Interviewer: The target is phosphoglycerate mutase from Flavobacterium, possibly just one domain: MTITSAQDTYTTIYLIRHAEKADTSADTHLSEAGKERAVRWMEYLVANRIQAIYTTPYNRTRETAQPLADALNMKPIEYSPRDMDLAAIIKKHENSAVLIVGHSNTIPGYINRLTGKDEYSDIPEDEFGRLYMVNVENGKVIDIQIEEL

The starting design is a 72-residue minibinder: QERMTIEEAKAVARYLRHFNDRELRRIGRIAAKKRGIKPTQKTMARALFKVIREAYKRGKGSLKELEALASQ

In silico complex, binder last:
């Protein structure tokens, strides 16, 4: 749900790491626990008026997003982790909300680059339930919240 | 604990598309305030979701019915 005035733009960016992996192979799928978590992400986010979903070109990020994407009848947009420009995504999605699914060593860095602060470290290797919520008004970050699922 | 099905989530998404933003914000605000929760974008969205899920389970779909459920 987005609340704006007639003169202002407001965007919410939801960022999460992919869910639990089945194994350590290069493009592993989600484990059974990871598949259950993907459904929990769908439950948690389906009412948040997400208008676009971004995933990296890996099974684990695609599968994490898939239950929500199905519920919203969306096809996720692919992005390269090395080429992510969060400011550009915010500009592209004014007055809406988006979900970014990425990796433990990329998600915090995207936020730090956006704010210019070295505030968030890598997500712990065993943490799969963290949600970053970045609220942007008129191109400026006004709030960052972190929740655990 | 009840796990949401894909079909249920699709129904929730359809409800969200049916009503305009002003109507949805109103329902979410009513529900959050009734539960003693500070109305923020996040808490209103969470409260609205619960109202819509309950409405779907009961076969309710009108704005007045959603408002009534929000006020419980």
């Amino acid at each position: 749900m987005t609340i704006t005035s007639a003169q202002d733009t407001y965007t919410t960016i939801y960022l999460i790491r992919h869910a639990e992996k089945a194994d350590t192979s290069a493009d592993t799928h989600l484990s059974e626990a990871g598949k259950e978590r993907a459904v929990r992400w769908m439950e948690y986010l389906v009412a948040n008026r997400i208008q676009a979903i971004y995933t990296t070109p890996y099974n684990r990020t695609r599968e994490t997003a898939q239950p929500l994407a199905d519920a919203l009848n969306m096809k996720p947009i692919e992005y390269s982790p090395r080429d992510m420009d969060l400011a550009a995504i915010i500009k592209k999605h004014e007055n809406s909300a988006v979900l970014i699914v990425g990796h433990s060593n990329t998600i915090p860095g995207y936020i730090n680059r956006l704010t210019g602060k070295d505030e968030y470290s890598d997500i712990p290797e065993d943490e799969f339930g963290r949600l970053y919520m970045v609220n942007v008004e008129n191109g400026k970050v006004i709030d960052i919240q972190i929740e655990e699922l | 604990q009840e796990r949401m099905t894909i079909e249920e989530a699709k129904a929730v998404a359809r409800y969200l598309r049916h009503f305009n933003d002003r109507e949805l914000r109103r329902i979410g605000r009513i529900a959050a305030k009734k539960r003693g929760i500070k109305p923020t974008q996040k808490t209103m969205a969470r409260a609205l979701f619960k109202v819509i899920r309950e409405a779907y389970k009961r076969g309710k779909g009108s704005l007045k019915e959603l408002e009534a459920l929000a006020s419980q």

Where does it sit?

Designer: Mainly against the target's helical residues V39 to Y44 and the loop from V46 to R49, reaching A71 and the strand residue E147. All structures and binding effects here are model predictions, untested by experiment.

Interviewer: The first mutant has L16G in the binder's helix 1 and R25K in helix 2. What happens?

Designer: The modelled interface deteriorates. L16 rested on target A47 and R25 on target I3; now the binder cannot be placed reliably. Glycine may loosen the helix, but either replacement could be responsible.

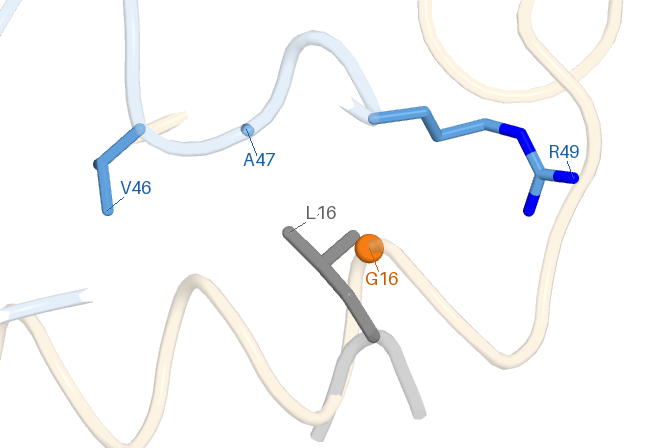
L16G near target V46, A47 and R49, with close-ups showing old side chains gray, new ones orange and target residues blue. Throughout, dashed lines are the polar contacts of just the one model drawn; the text goes by what most predictions agree on, which may be fewer bonds.

Interviewer: What about A9G in helix 1 with F49V in helix 3?

Designer: The modelled interface improves greatly, making this the current lead. Binder A9 leaned on target M42 and F49 on target V46 and A47; their successors only graze that surface. Less bulk may let the helices settle closer, as binder K10 reaches target D70 and binder R53 takes over from R3 in pairing with target E43.

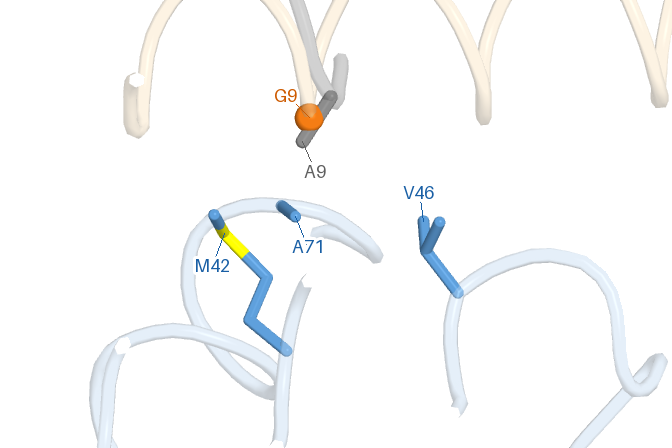
A9G beside target M42, V46 and A71.

Interviewer: And F19Y in a loop, with K42Y in helix 3?

Designer: The modelled interface improves, and the current lead now carries both pairs. Binder position 19 makes no lasting contact either way. Y42 trades lysine's salt bridge with target E147 for packing against target Y14, M133 and Q145 and a hydrogen bond to N135. A ring with a polar tip plausibly suits these partly greasy strands. Binder Q41 also gains hydrogen bonds to target Y10 and T12.

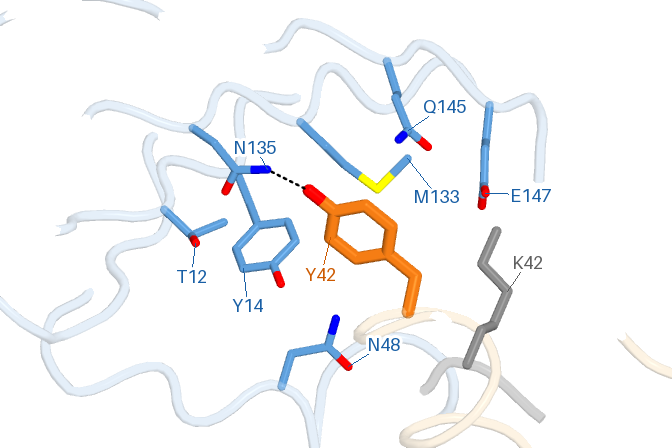
K42Y among target Y14, M133, N135, Q145 and E147.

Interviewer: Next, M4L in the opening loop, with G9A?

Designer: The modelled interface holds level, so neither is kept. Binder L4 retains target E43 but loses M42, which binder A9 touches again. Restoring alanine seems cheap here, hinting that F49V mattered more earlier.

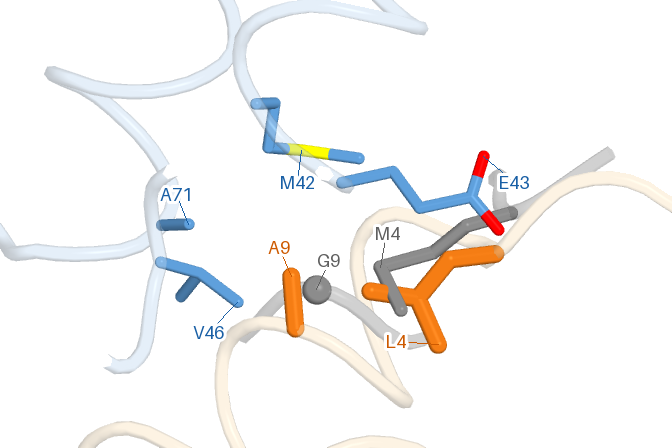
M4L and G9A near target M42, E43, V46 and A71.

Interviewer: What do M4V and, in helix 1, A13T do?

Designer: They make the modelled interface deteriorate sharply. Binder V4 keeps methionine's contacts with target M42 and E43. T13 hydrogen-bonds to target A71's backbone, which alanine only brushed. These contacts don't explain the drop.

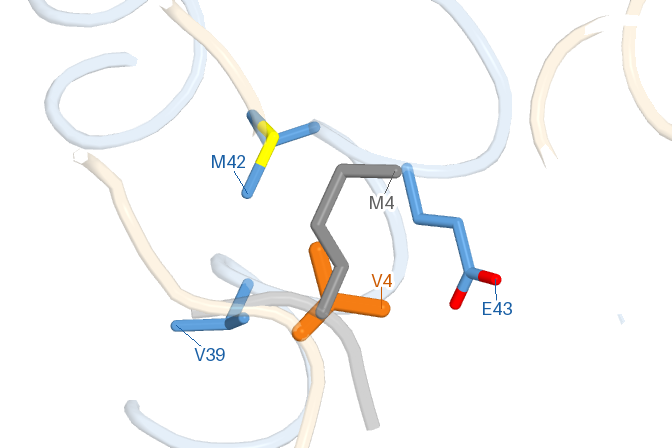
M4V beside target V39, M42 and E43.

Interviewer: Suppose helix 3 takes Y42F and A45V.

Designer: The modelled interface deteriorates badly. Binder F42 keeps target M133 and Q145 but loses Y14 and, lacking a hydroxyl, the N135 bond. V45 only skims target A47, where alanine nestled, and the binder moves. The missing hydroxyl or added bulk could be responsible.

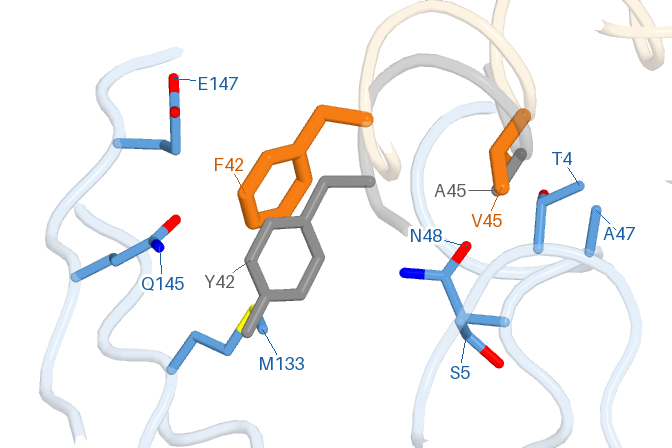
Y42F and A45V near target A47, N48, M133 and Q145.

Interviewer: How about Y42K with R46E, also in helix 3?

Designer: Here the modelled interface deteriorates. Binder K42 leaves the tyrosine's patch, and the binder repositions. R46 lay against target Y44, hydrogen-bonded to it and paired with E147. Glutamate does none of this, and E147 probably repels it.

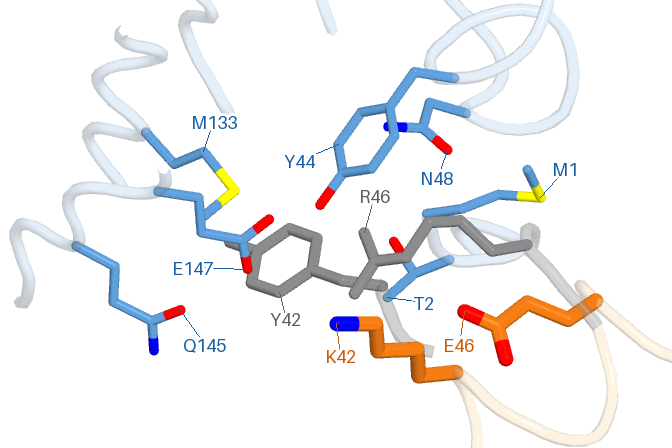
Y42K and R46E near target Y44, M133, Q145 and E147.

Interviewer: And R46V with V49I?

Designer: The modelled interface deteriorates steeply. Binder V46, short and uncharged, loses target Y44 and E147. I49 has a looser hold on target A47 than valine had, and the binder sits differently.

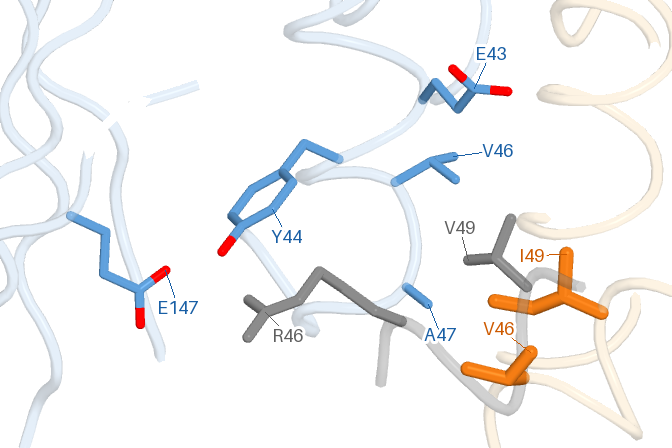
V49I and R46V near target Y44, A47 and E147.

Interviewer: What if G9A and Y42K restore two starting residues?

Designer: The modelled interface deteriorates. In an altered placement, binder A9 regains target M42 and K42 pairs with target E147. Since G9A was tolerated earlier, losing the tyrosine's packing is the likelier cause.

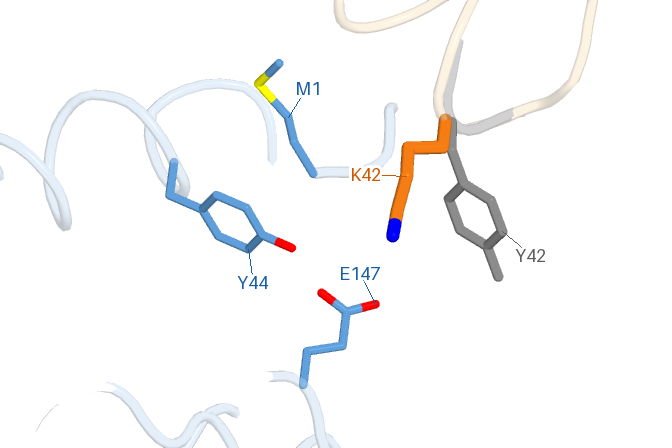
Y42K near target M1, Y44 and E147, with the old binder laid onto the new pose.

Interviewer: Then Y42V with R53G, further along helix 3?

Designer: The modelled interface deteriorates markedly. Binder V42 touches target Y44, M133 and E147 but not Y14 or N135. G53 forfeits the salt bridge to target E43, and binder R46 loses its own to E147. The cost may be shared.

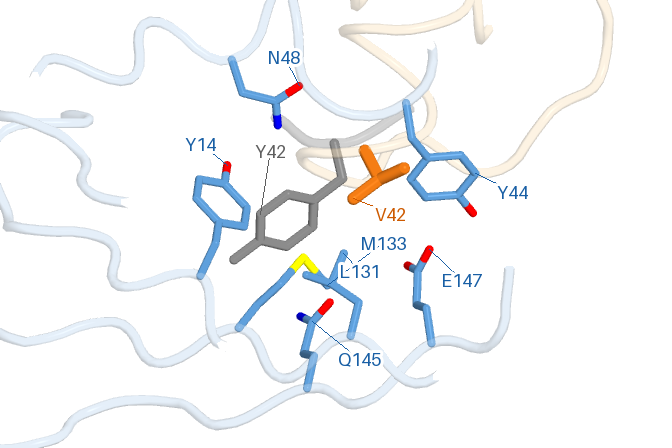
Y42V among target Y14, Y44, M133 and E147.

Interviewer: How do the neighbours Q41N and Y42R fare?

Designer: With these, the modelled interface deteriorates. The shorter binder N41 misses target Y10 and T12. R42 pairs with target E147, but charge appears a poor substitute for the ring.

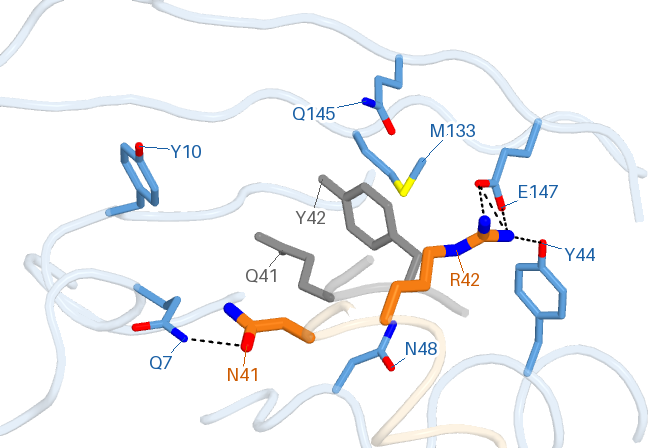
Y42R and Q41N near target Y10, M133 and E147.

Interviewer: What about Y42E and R46E?

Designer: The modelled interface deteriorates. Binder E42 puts negative charge beside target E147, E46 loses arginine's contacts, and the binder is displaced. Repulsion probably adds to the lost packing.

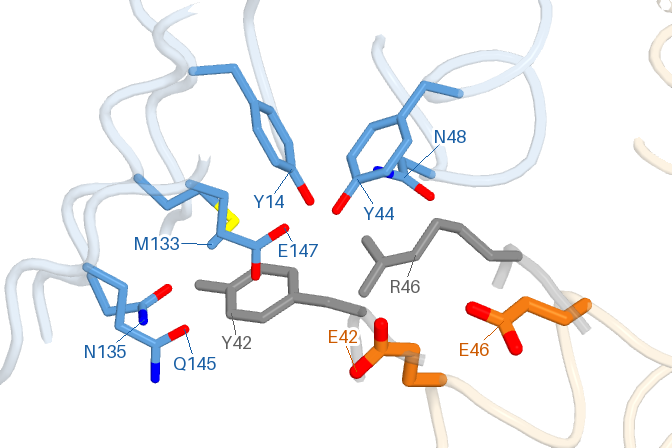
Y42E and R46E near target Y44, M133 and E147.

Interviewer: And R3Q in the opening loop, with K10R in helix 1?

Designer: The modelled interface is essentially unchanged, so the current lead stays. Binder R3 paired with target E36 and lay along R40; glutamine bonds to E36's backbone and touches V39. Binder R10 stays on target A71 and forms a salt bridge with D70, perhaps compensating.

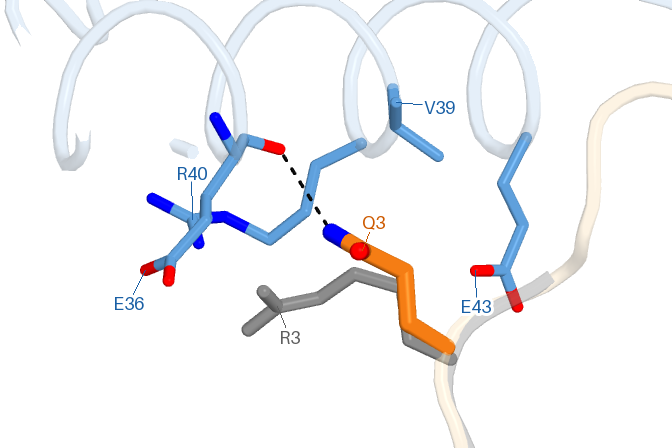
R3Q beside target E36, V39, R40 and E43.

Interviewer: What comes of L16A with Y19F?

Designer: No real change in the modelled interface. Binder A16 still meets target A47, and both new residues make backbone hydrogen bonds to target R49. Neither leucine's bulk nor this hydroxyl looks essential.

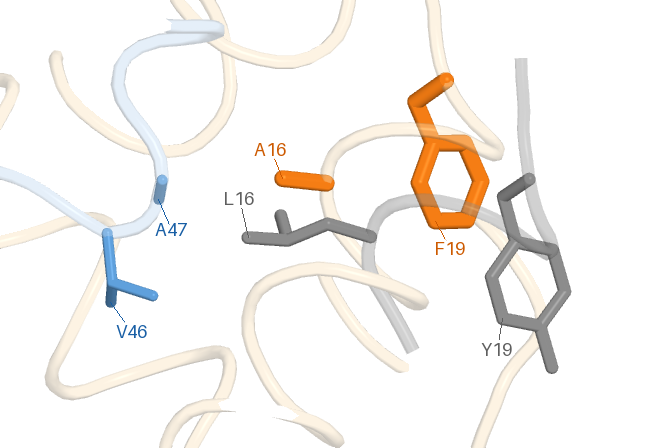
L16A and Y19F near target V46 and A47.

Interviewer: And K10W with A13Y?

Designer: The modelled interface deteriorates severely, leaving no trustworthy placement. Binder K10 lay against target D70 and A71, with A13 just brushing target V46, A71 and L72. Two large rings probably overcrowd this spot.

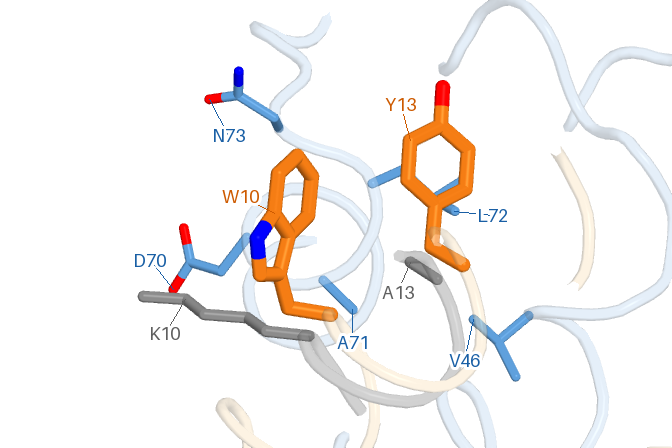
K10W and A13Y near target V46, D70, A71 and L72.

Interviewer: Suppose K10R accompanies L16A.

Designer: The modelled interface stays much the same. Binder R10 keeps target A71 and bonds to D70's backbone, while A16 keeps target A47. Binder Y42 loses target Y14 and N135, so those particular contacts may be dispensable.

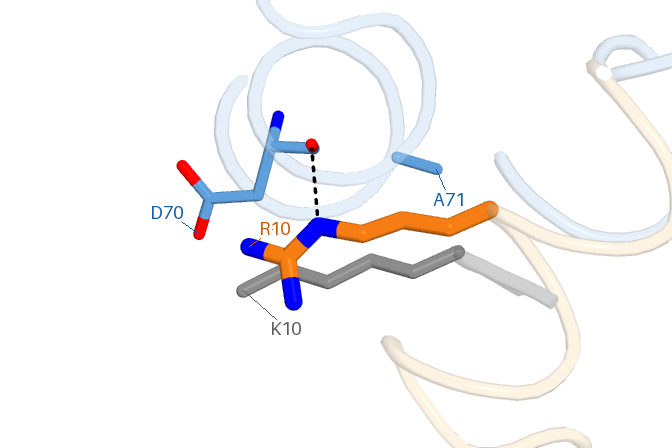
K10R beside target D70 and A71.

Interviewer: What about R3M with R46Q?

Designer: The modelled interface deteriorates. Binder M3 lies against target V39 and R40, and Q46 still holds target Y44, but the salt bridges to E36 and E147 vanish. These acidic neighbours may favor positive partners.

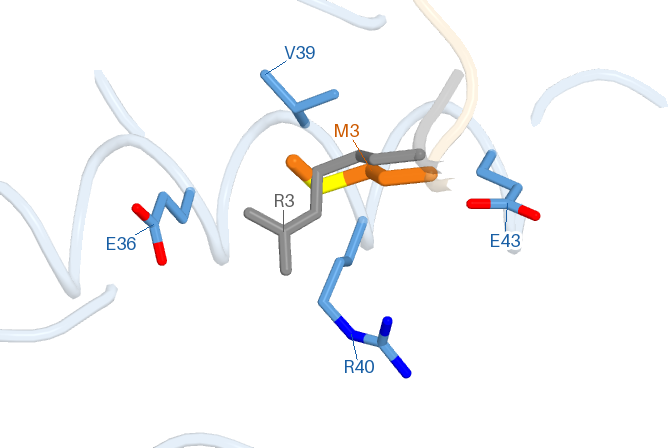
R3M beside target E36, V39, R40 and E43.

Interviewer: And R3L with V49L?

Designer: Again the modelled interface deteriorates. Binder L3 touches target V39 and R40 without pairing with E36. L49 leaves target A47 for E43, perhaps because leucine fits valine's space poorly.

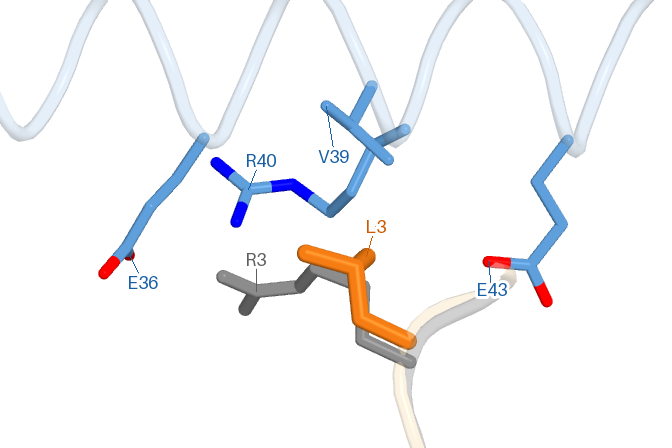
R3L beside target E36, V39, R40 and E43.

Interviewer: How does A13V with Q41L do?

Designer: The modelled interface is about level. Binder V13 fits against target A71 and L72, while L41 gives up the bonds to target Y10 and T12. Either both matter little or they cancel.

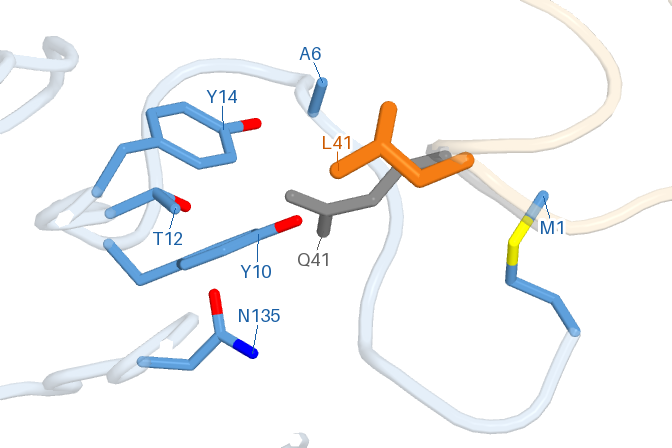
Q41L near target Y10, T12 and Y14.

Interviewer: Which design is best overall?

Designer: The one carrying A9G, F19Y, K42Y and F49V, with a confidently predicted interface that improves greatly on the start: QERMTIEEGKAVARYLRHYNDRELRRIGRIAAKKRGIKPTQYTMARALVKVIREAYKRGKGSLKELEALASQ

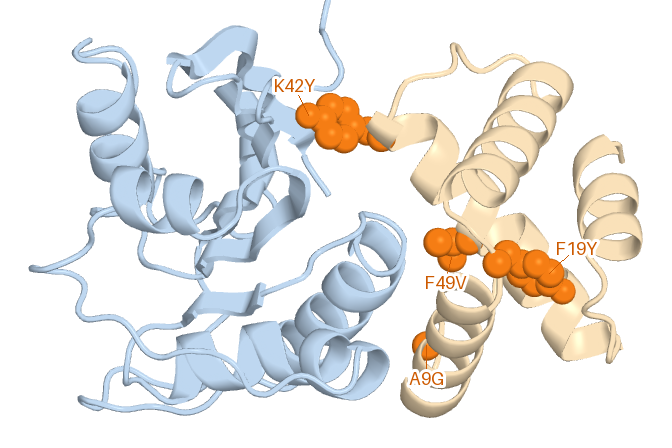
The final complex, target pale blue and binder pale orange, with side chains that differ from the start as orange spheres.

Interviewer: So what does this target want?

Designer: Replacements came in pairs, so individual roles are inferred. The predictions favor a binder whose helix 3 offers tyrosine at 42 for the strands around target M133, arginine at 46 for target Y44 and E147, and arginine at 53 for target E43. Facing target A47, they favor compact side chains, alanine at binder 45 and valine at 49.

In helix 1, they accept glycine or alanine at 9, lysine or arginine at 10, alanine or valine at 13, and leucine or alanine at 16. In the opening loop, arginine or glutamine at 3 fares better than hydrophobic residues, though other replacements cloud that comparison.

They disfavor large rings together at binder 10 and 13, acids facing target E147, and giving up Y42 or R46: every mutant that replaces either makes the modelled interface deteriorate.